Q: A tryptophan sits among helices and loops at the site on our target, a DUF6508 domain-containing protein from Bacillales.

The target sequence is: MEFRKALTETRFLIVFNWLDWLNEHEIYKDTGKDIITPIRNADMDTLRKLMTSYIRGDRFNEGLFIAVMKNGTVEAILKRVKELQG

The starting nanobody is: QVQLVESGGGLVQTGGSLRLSCAASGRTSSINGMGWFRQAPGKEREFVSSINWLFHVIFYANSVKGRFTISRDNAKNTVYLQMNSLKAEDTAVYYCAAVEGGGILYYRPEAADYWGQGTQVTVSS

Predicted complex (target, then binder):
């Protein structure tokens, strides 16, 4: 709850068609190896779109956001955001 | 229509390894995630692992983290479950599952759009 509120207050989330973007923007062709490395090299626009996709996709997939919190995906996004800001 | 066919099950001793495969065929272009559930006698079907290439995420049940690895073929029609350090409690029928569109496979079997017929894994001491 508090983390999602912080994302809204900082306007990190963006309004766009996240489902179409996910379908058209395959970050990697091989998701069975290392899905964290692509995040470590992403630009800010990609990071905002990914986070938005997880927050909004969670409305239709109970447990999605909790799962990406637990598997390290959100942490990787935030670490990369900090790198790009510094 | 999508058909899922599991293979690779069998009998193995505790501490051993098995590799399960699930091949998808038919109209697979709408499939964006595949994974594994298992069901032991007298228990409900439980989530094991999944890989989703729409959201670019991999999930594992806590009971299998560090021992099982899910992976996907570059051709995108086959997923594998490498099962290492097998325990007696891993004995179950393992079912492949798939989801279309924006769905994910995560703990809830009701989320699956397609199921395989299952493959038996038996871990003996």
């Amino acid at each position: 709850m508090e983390f999602r509120k912080a994302l809204t207050e900082t306007r990190f989330l963006i309004v766009f068609n996240w489902l179409d973007w996910l379908n058209e923007h395959e970050i990697y062709k091989d998701t069975g190896k290392d899905i964290i490395t692509p995040i470590r090299n992403a630009d800010m626009d990609t990071l905002r779109k990914l986070m938005t996709s997880y927050i909004r996709g969670d409305r239709f997939n109970e447990g999605l956001f909790i799962a990406v919190m637990k598997n390290g995906t959100v942490e990787a996004i935030l670490k990369r955001v900090k790198e790009l800001q510094g | 229509q999508v058909q899922l066919v599991e293979s690779g099950g069998g009998l193995v001793q505790t501490g051993g390894s098995l590799r399960l495969s699930c091949a998808a065929s038919g109209r697979t272009s709408s499939i964006n995630g595949m994974g594994w559930f298992r069901q032991a006698p007298g228990k409900e079907r439980e989530f094991v692992s999944s890989i989703n290439w729409l959201f670019h995420v991999i999930f594992y049940a806590n009971s299998v983290k560090g021992r099982f690895t899910i992976s996907r073929d570059n051709a995108k029609n086959t997923v594998y479950l490498q099962m290492n350090s097998l325990k007696a409690e891993d004995t179950a029928v393992y079912y492949c599952a798939a989801v279309e569109g924006g769905g994910i496979l995560y703990y809830r079997p009701e989320a699956a759009d397609y199921w395989g017929q299952g493959t038996q894994v038996t871990v003996s001491s």

Numbering each chain sequentially, where do they meet?

A: In the binder's CDR2, L54 lies against target L22 and N23, F55 against target W18, L22, Y54 and L64, and F59 against target A67. CDR3 meets target N61, G63 and L64. All structures and outcomes here are computed rather than measured. Each design modifies the best so far, called the template.

Q: In CDR1, N32 grazes target N23. Is the N32→Y variant a weaker or stronger partner?

A: Weaker, the prediction suggests. No reliable pose emerges, and so light a contact doesn't explain why.

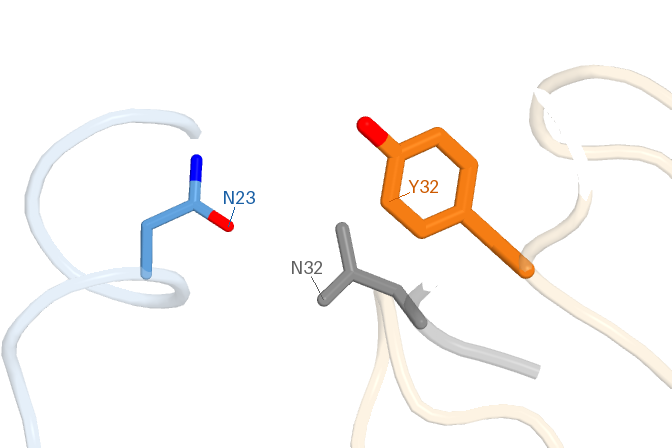
N32→Y near target N23, with the old side chain gray, the new orange and target residues blue. Here and below, any dashes link polar atoms that lie close in one sampled model; only those that persist from model to model count as bonds in the text.

Q: In CDR3, I104 rests on target N61 and L64, and its backbone hydrogen-bonds to that N61. Does I104→Q weaken binding?

A: Yes, it is predicted to. The pose becomes uncertain; a polar amide may suit the target leucine poorly.

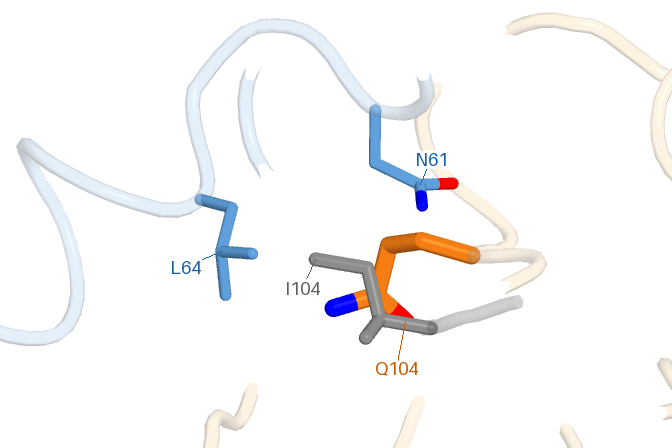
I104→Q with target N61 and L64.

Q: Binder G103 brushes target N61. Can you check whether G103→R makes a stronger partner than the template?

A: Yes, a stronger one as modelled, so it becomes the template. Arginine also only brushes target N61, leaving the gain unexplained.

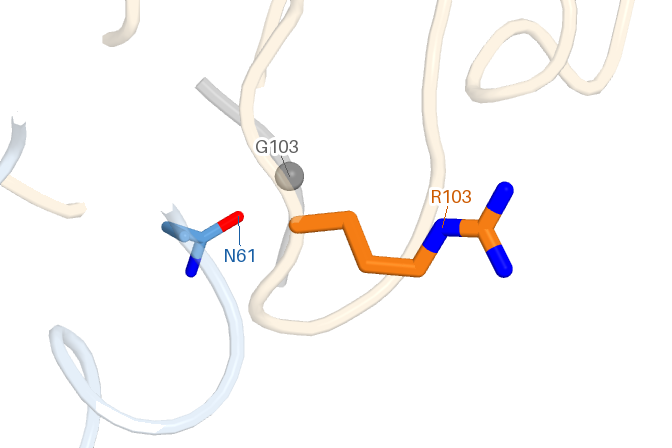
G103→R beside target N61.

Q: In CDR2, V57 sits against target L64 and A67. Is the V57→T variant weaker or stronger?

A: Weaker, by prediction, with no dependable pose. Threonine is similar in shape, so its hydroxyl is probably unwelcome on this nonpolar patch.

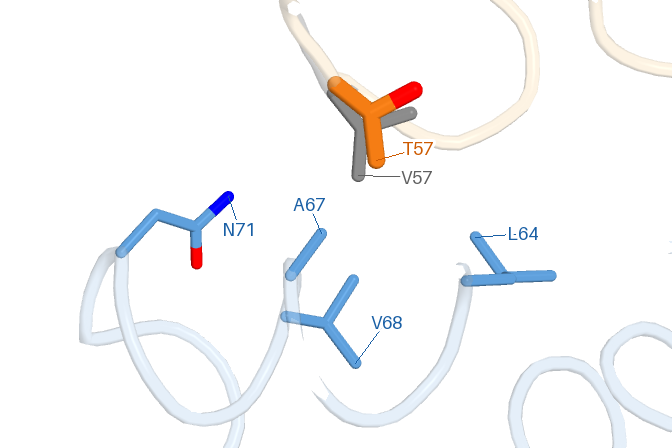
V57→T with target L64, A67, V68 and N71.

Q: Binder F55 nestles among target W18, L22, Y54, G57 and L64. Does F55→V weaken binding?

A: Yes, predicted binding falls sharply, and the placement is uncertain. Valine is presumably too small to fill this hydrophobic pocket.

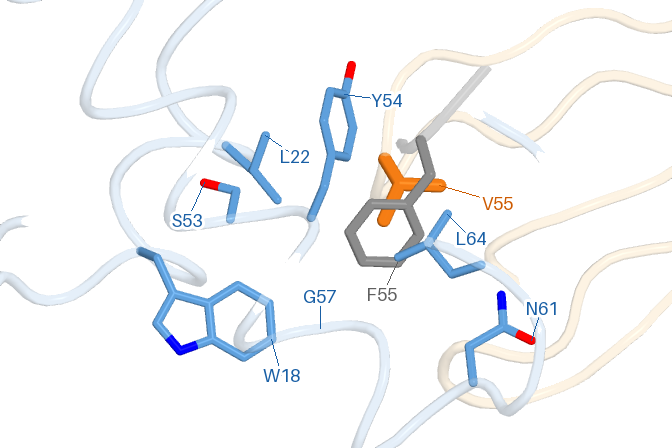
F55→V among target W18, L22, Y54 and L64.

Q: Binder F59 contacts target G63 and A67, binder G102's backbone bonds to target N61, and binder Y106 lies on target E62 and G63. Do F59→L, G102→D and Y106→F together make a stronger partner?

A: No, a far weaker one is predicted, without a trustworthy pose. Lost packing or a strained loop could contribute, but no single replacement can be blamed.

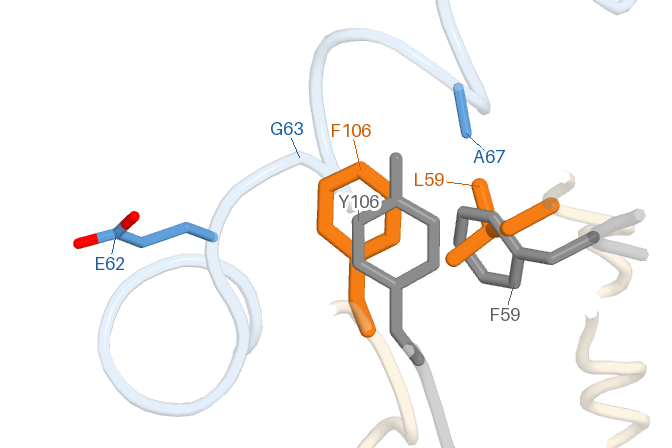
Y106→F and F59→L with target E62, G63 and A67.

Q: Returning to binder I104, against target N61 and L64, is the I104→F variant weaker or stronger?

A: Much weaker, as computed, with no settled pose. Since glutamine also loses, isoleucine's shape probably matters alongside its hydrophobicity.

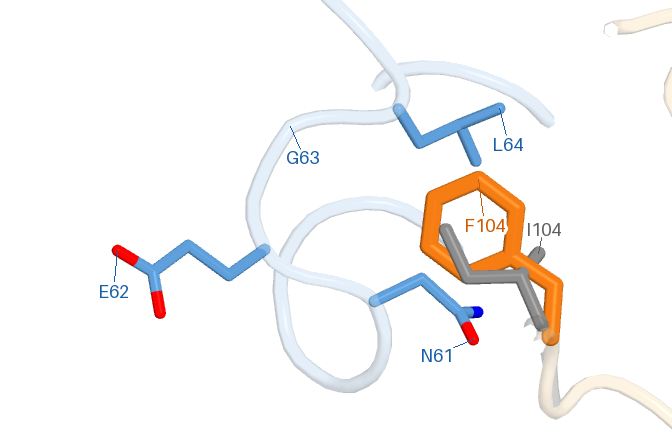
I104→F with target N61, E62, G63 and L64.

Q: Binder F55 occupies the target's W18 pocket, binder G101 skims target L19, and binder Y106 meets target E62 and G63. Does combining F55→Y, G101→V and Y106→E weaken binding?

A: Yes, severely in the prediction, which finds no convincing pose. A buried hydroxyl or repulsion from target E62 might be responsible, though the effects can't be separated.

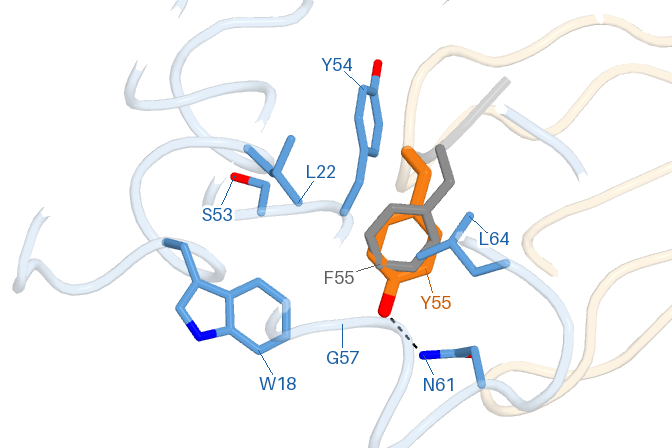
F55→Y among target W18, L22, Y54 and L64.

Q: Binder I51 has no stable contact, binder H56 leans on target Y28 and I35, and binder Y106 on target E62 and G63. Do I51→Y, H56→G and Y106→N give a stronger partner?

A: Yes, a far stronger one is predicted, and all three enter the template. Y51 hydrogen-bonds to the backbone of target G32, and N106 to that of target E62, while G56 just grazes target Y28, I35 and N71. Binder F55's backbone gains a bond to target Y54, and framework R72 bonds to target K29's backbone. Removing the histidine may let CDR2 settle closer, but the credit belongs to the set.

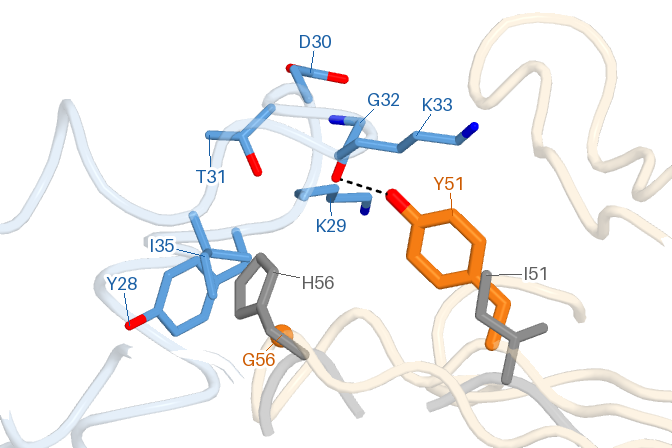
H56→G and I51→Y with target Y28, G32 and I35.

Q: In CDR2, I58 lightly touches target K33. Does I58→P weaken binding?

A: Yes, a large loss is predicted, with the pose unresolved. Proline restricts the backbone and lacks an amide hydrogen, so it may distort CDR2.

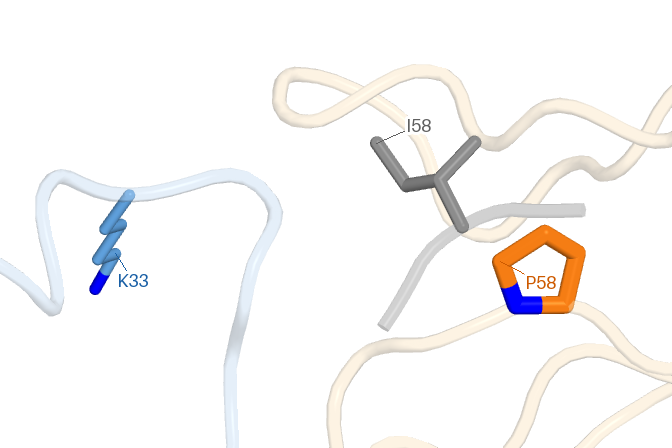
I58→P beside target K33.

Q: Binder N32 now hydrogen-bonds to target N23. Is the N32→R variant weaker or stronger?

A: Stronger, as modelled, and it is kept. Arginine retains that bond, binder G56's backbone gains one to target N71, and binder R103 bonds to target F60's backbone. A long, positive side chain plausibly suits nearby target E26.

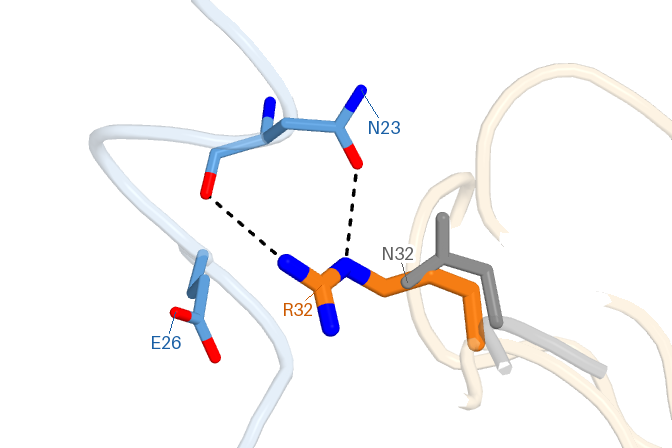
N32→R with target N23 and E26.

Q: Binder F55 fills its pocket, binder I104 holds target N61, and binder Y107 has no lasting contact. Do F55→W, I104→A and Y107→D make a stronger partner?

A: No, a much weaker one is expected. W55 stays in the pocket and also reaches target S53 and G57, while A104 keeps only its backbone bond. Binder I58 and I70 lose target K33, and binder R103 loses target F60. The larger ring may shift the binder, but no replacement is tested alone.

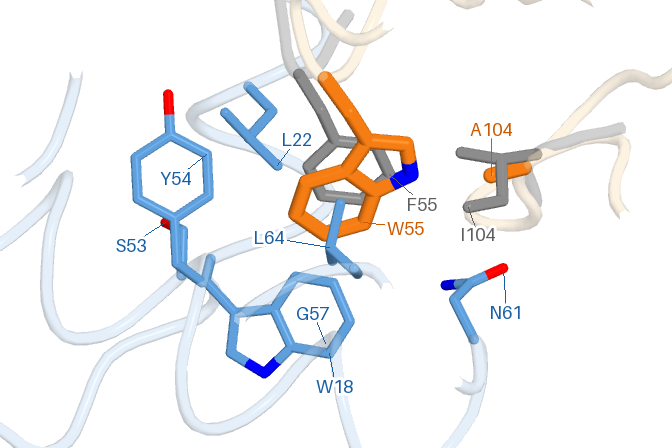
F55→W and I104→A with target W18, S53, Y54, G57 and N61.

Q: Binder F59 covers target G63 and A67. Does F59→H weaken binding?

A: Yes, greatly, according to the prediction. Histidine hardly reaches either residue. Binder F55 and G56 lose their backbone bonds, and binder I58 leaves target K33. The larger, nonpolar phenyl ring probably steadies CDR2.

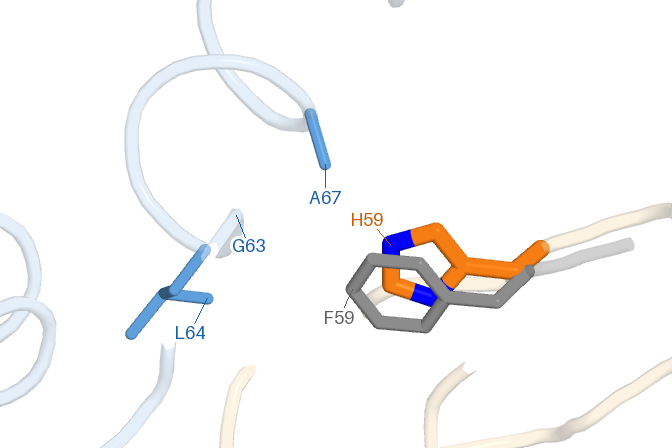
F59→H with target G63, L64 and A67.

Q: In CDR3, Y107 still has no consistent target contact. Is the Y107→G variant weaker or stronger?

A: Stronger, by computation, so it joins the template. Glycine makes no stable contact either, and binder R103 loses its bond to target F60, so the contacts don't explain the gain.

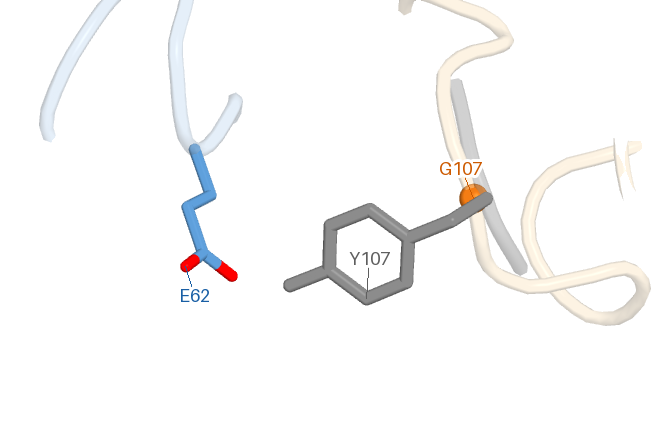
Y107→G near target E62.

Q: Binder R32 now hydrogen-bonds to target N23's side chain and backbone, and lies against target E26 in a salt bridge. Does R32→Y give a stronger partner?

A: No, a far weaker one is predicted. Tyrosine touches and hydrogen-bonds to target E26, but the salt bridge and the bonds to target N23 disappear, as does binder G56's bond to target N71. Tyrosine loses to asparagine too, so its ring may fit poorly beside target N23.

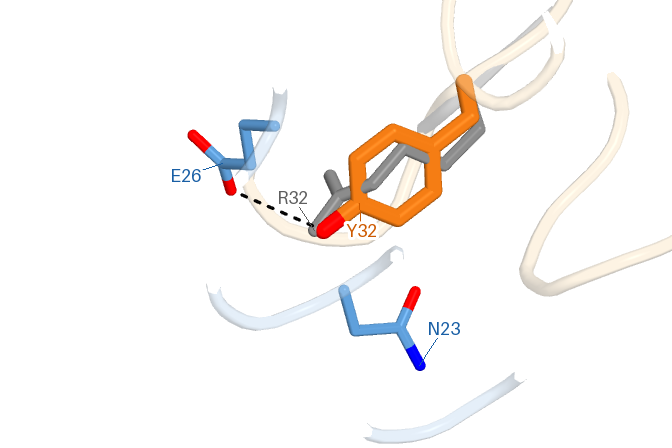
R32→Y with target N23 and E26.

Q: Binder Y51 hydrogen-bonds to target G32's backbone. Does Y51→V weaken binding?

A: Yes, it is expected to. Valine rests on target T31 instead, while binder R32 and F59 lose their packing against target E26 and G63, respectively. Tyrosine's reach and hydroxyl probably help position the binder.

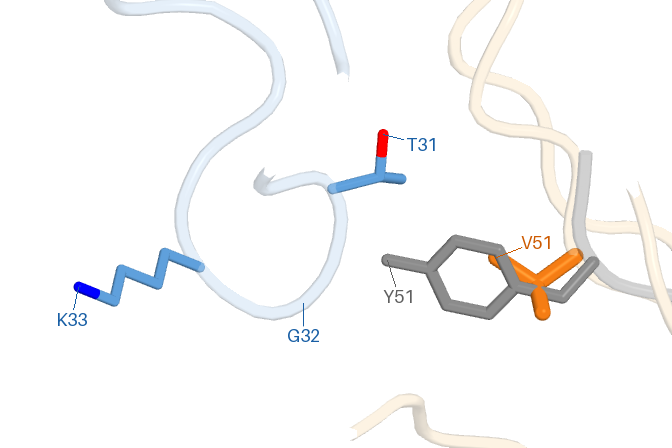
Y51→V with target T31, G32 and K33.

Q: Which design is best overall?

A: The one carrying N32→R, I51→Y, H56→G, G103→R, Y106→N and Y107→G. It is predicted to bind far better than the start, with a confidently modelled interface.

Its sequence is: QVQLVESGGGLVQTGGSLRLSCAASGRTSSIRGMGWFRQAPGKEREFVSSYNWLFGVIFYANSVKGRFTISRDNAKNTVYLQMNSLKAEDTAVYYCAAVEGGRILNGRPEAADYWGQGTQVTVSS

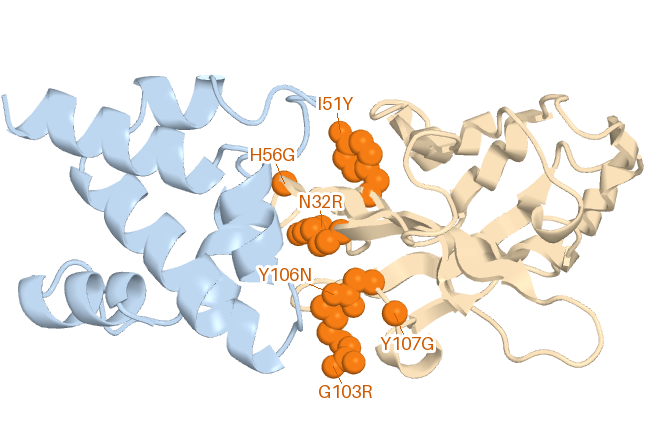
The final complex, with the target pale blue, the binder pale orange and side chains that differ from the start as orange spheres.

Q: What does this target want from a binder?

A: The predictions favor a closely fitted hydrophobic core: phenylalanine at binder position 55 in the target's W18 pocket, valine at 57 and phenylalanine at 59 around target A67, and isoleucine at 104 against target N61 and L64.

Around that core, they favor arginine at binder position 32 for target N23 and E26, and tyrosine at 51 for target G32's backbone. Binder G56 and N106 are supported only as part of a set, while R103 and G107 help for unclear reasons.

They argue against shrinking binder F55, making V57, F59 or I104 more polar, and placing phenylalanine at 104, tyrosine at 32 or proline at 58.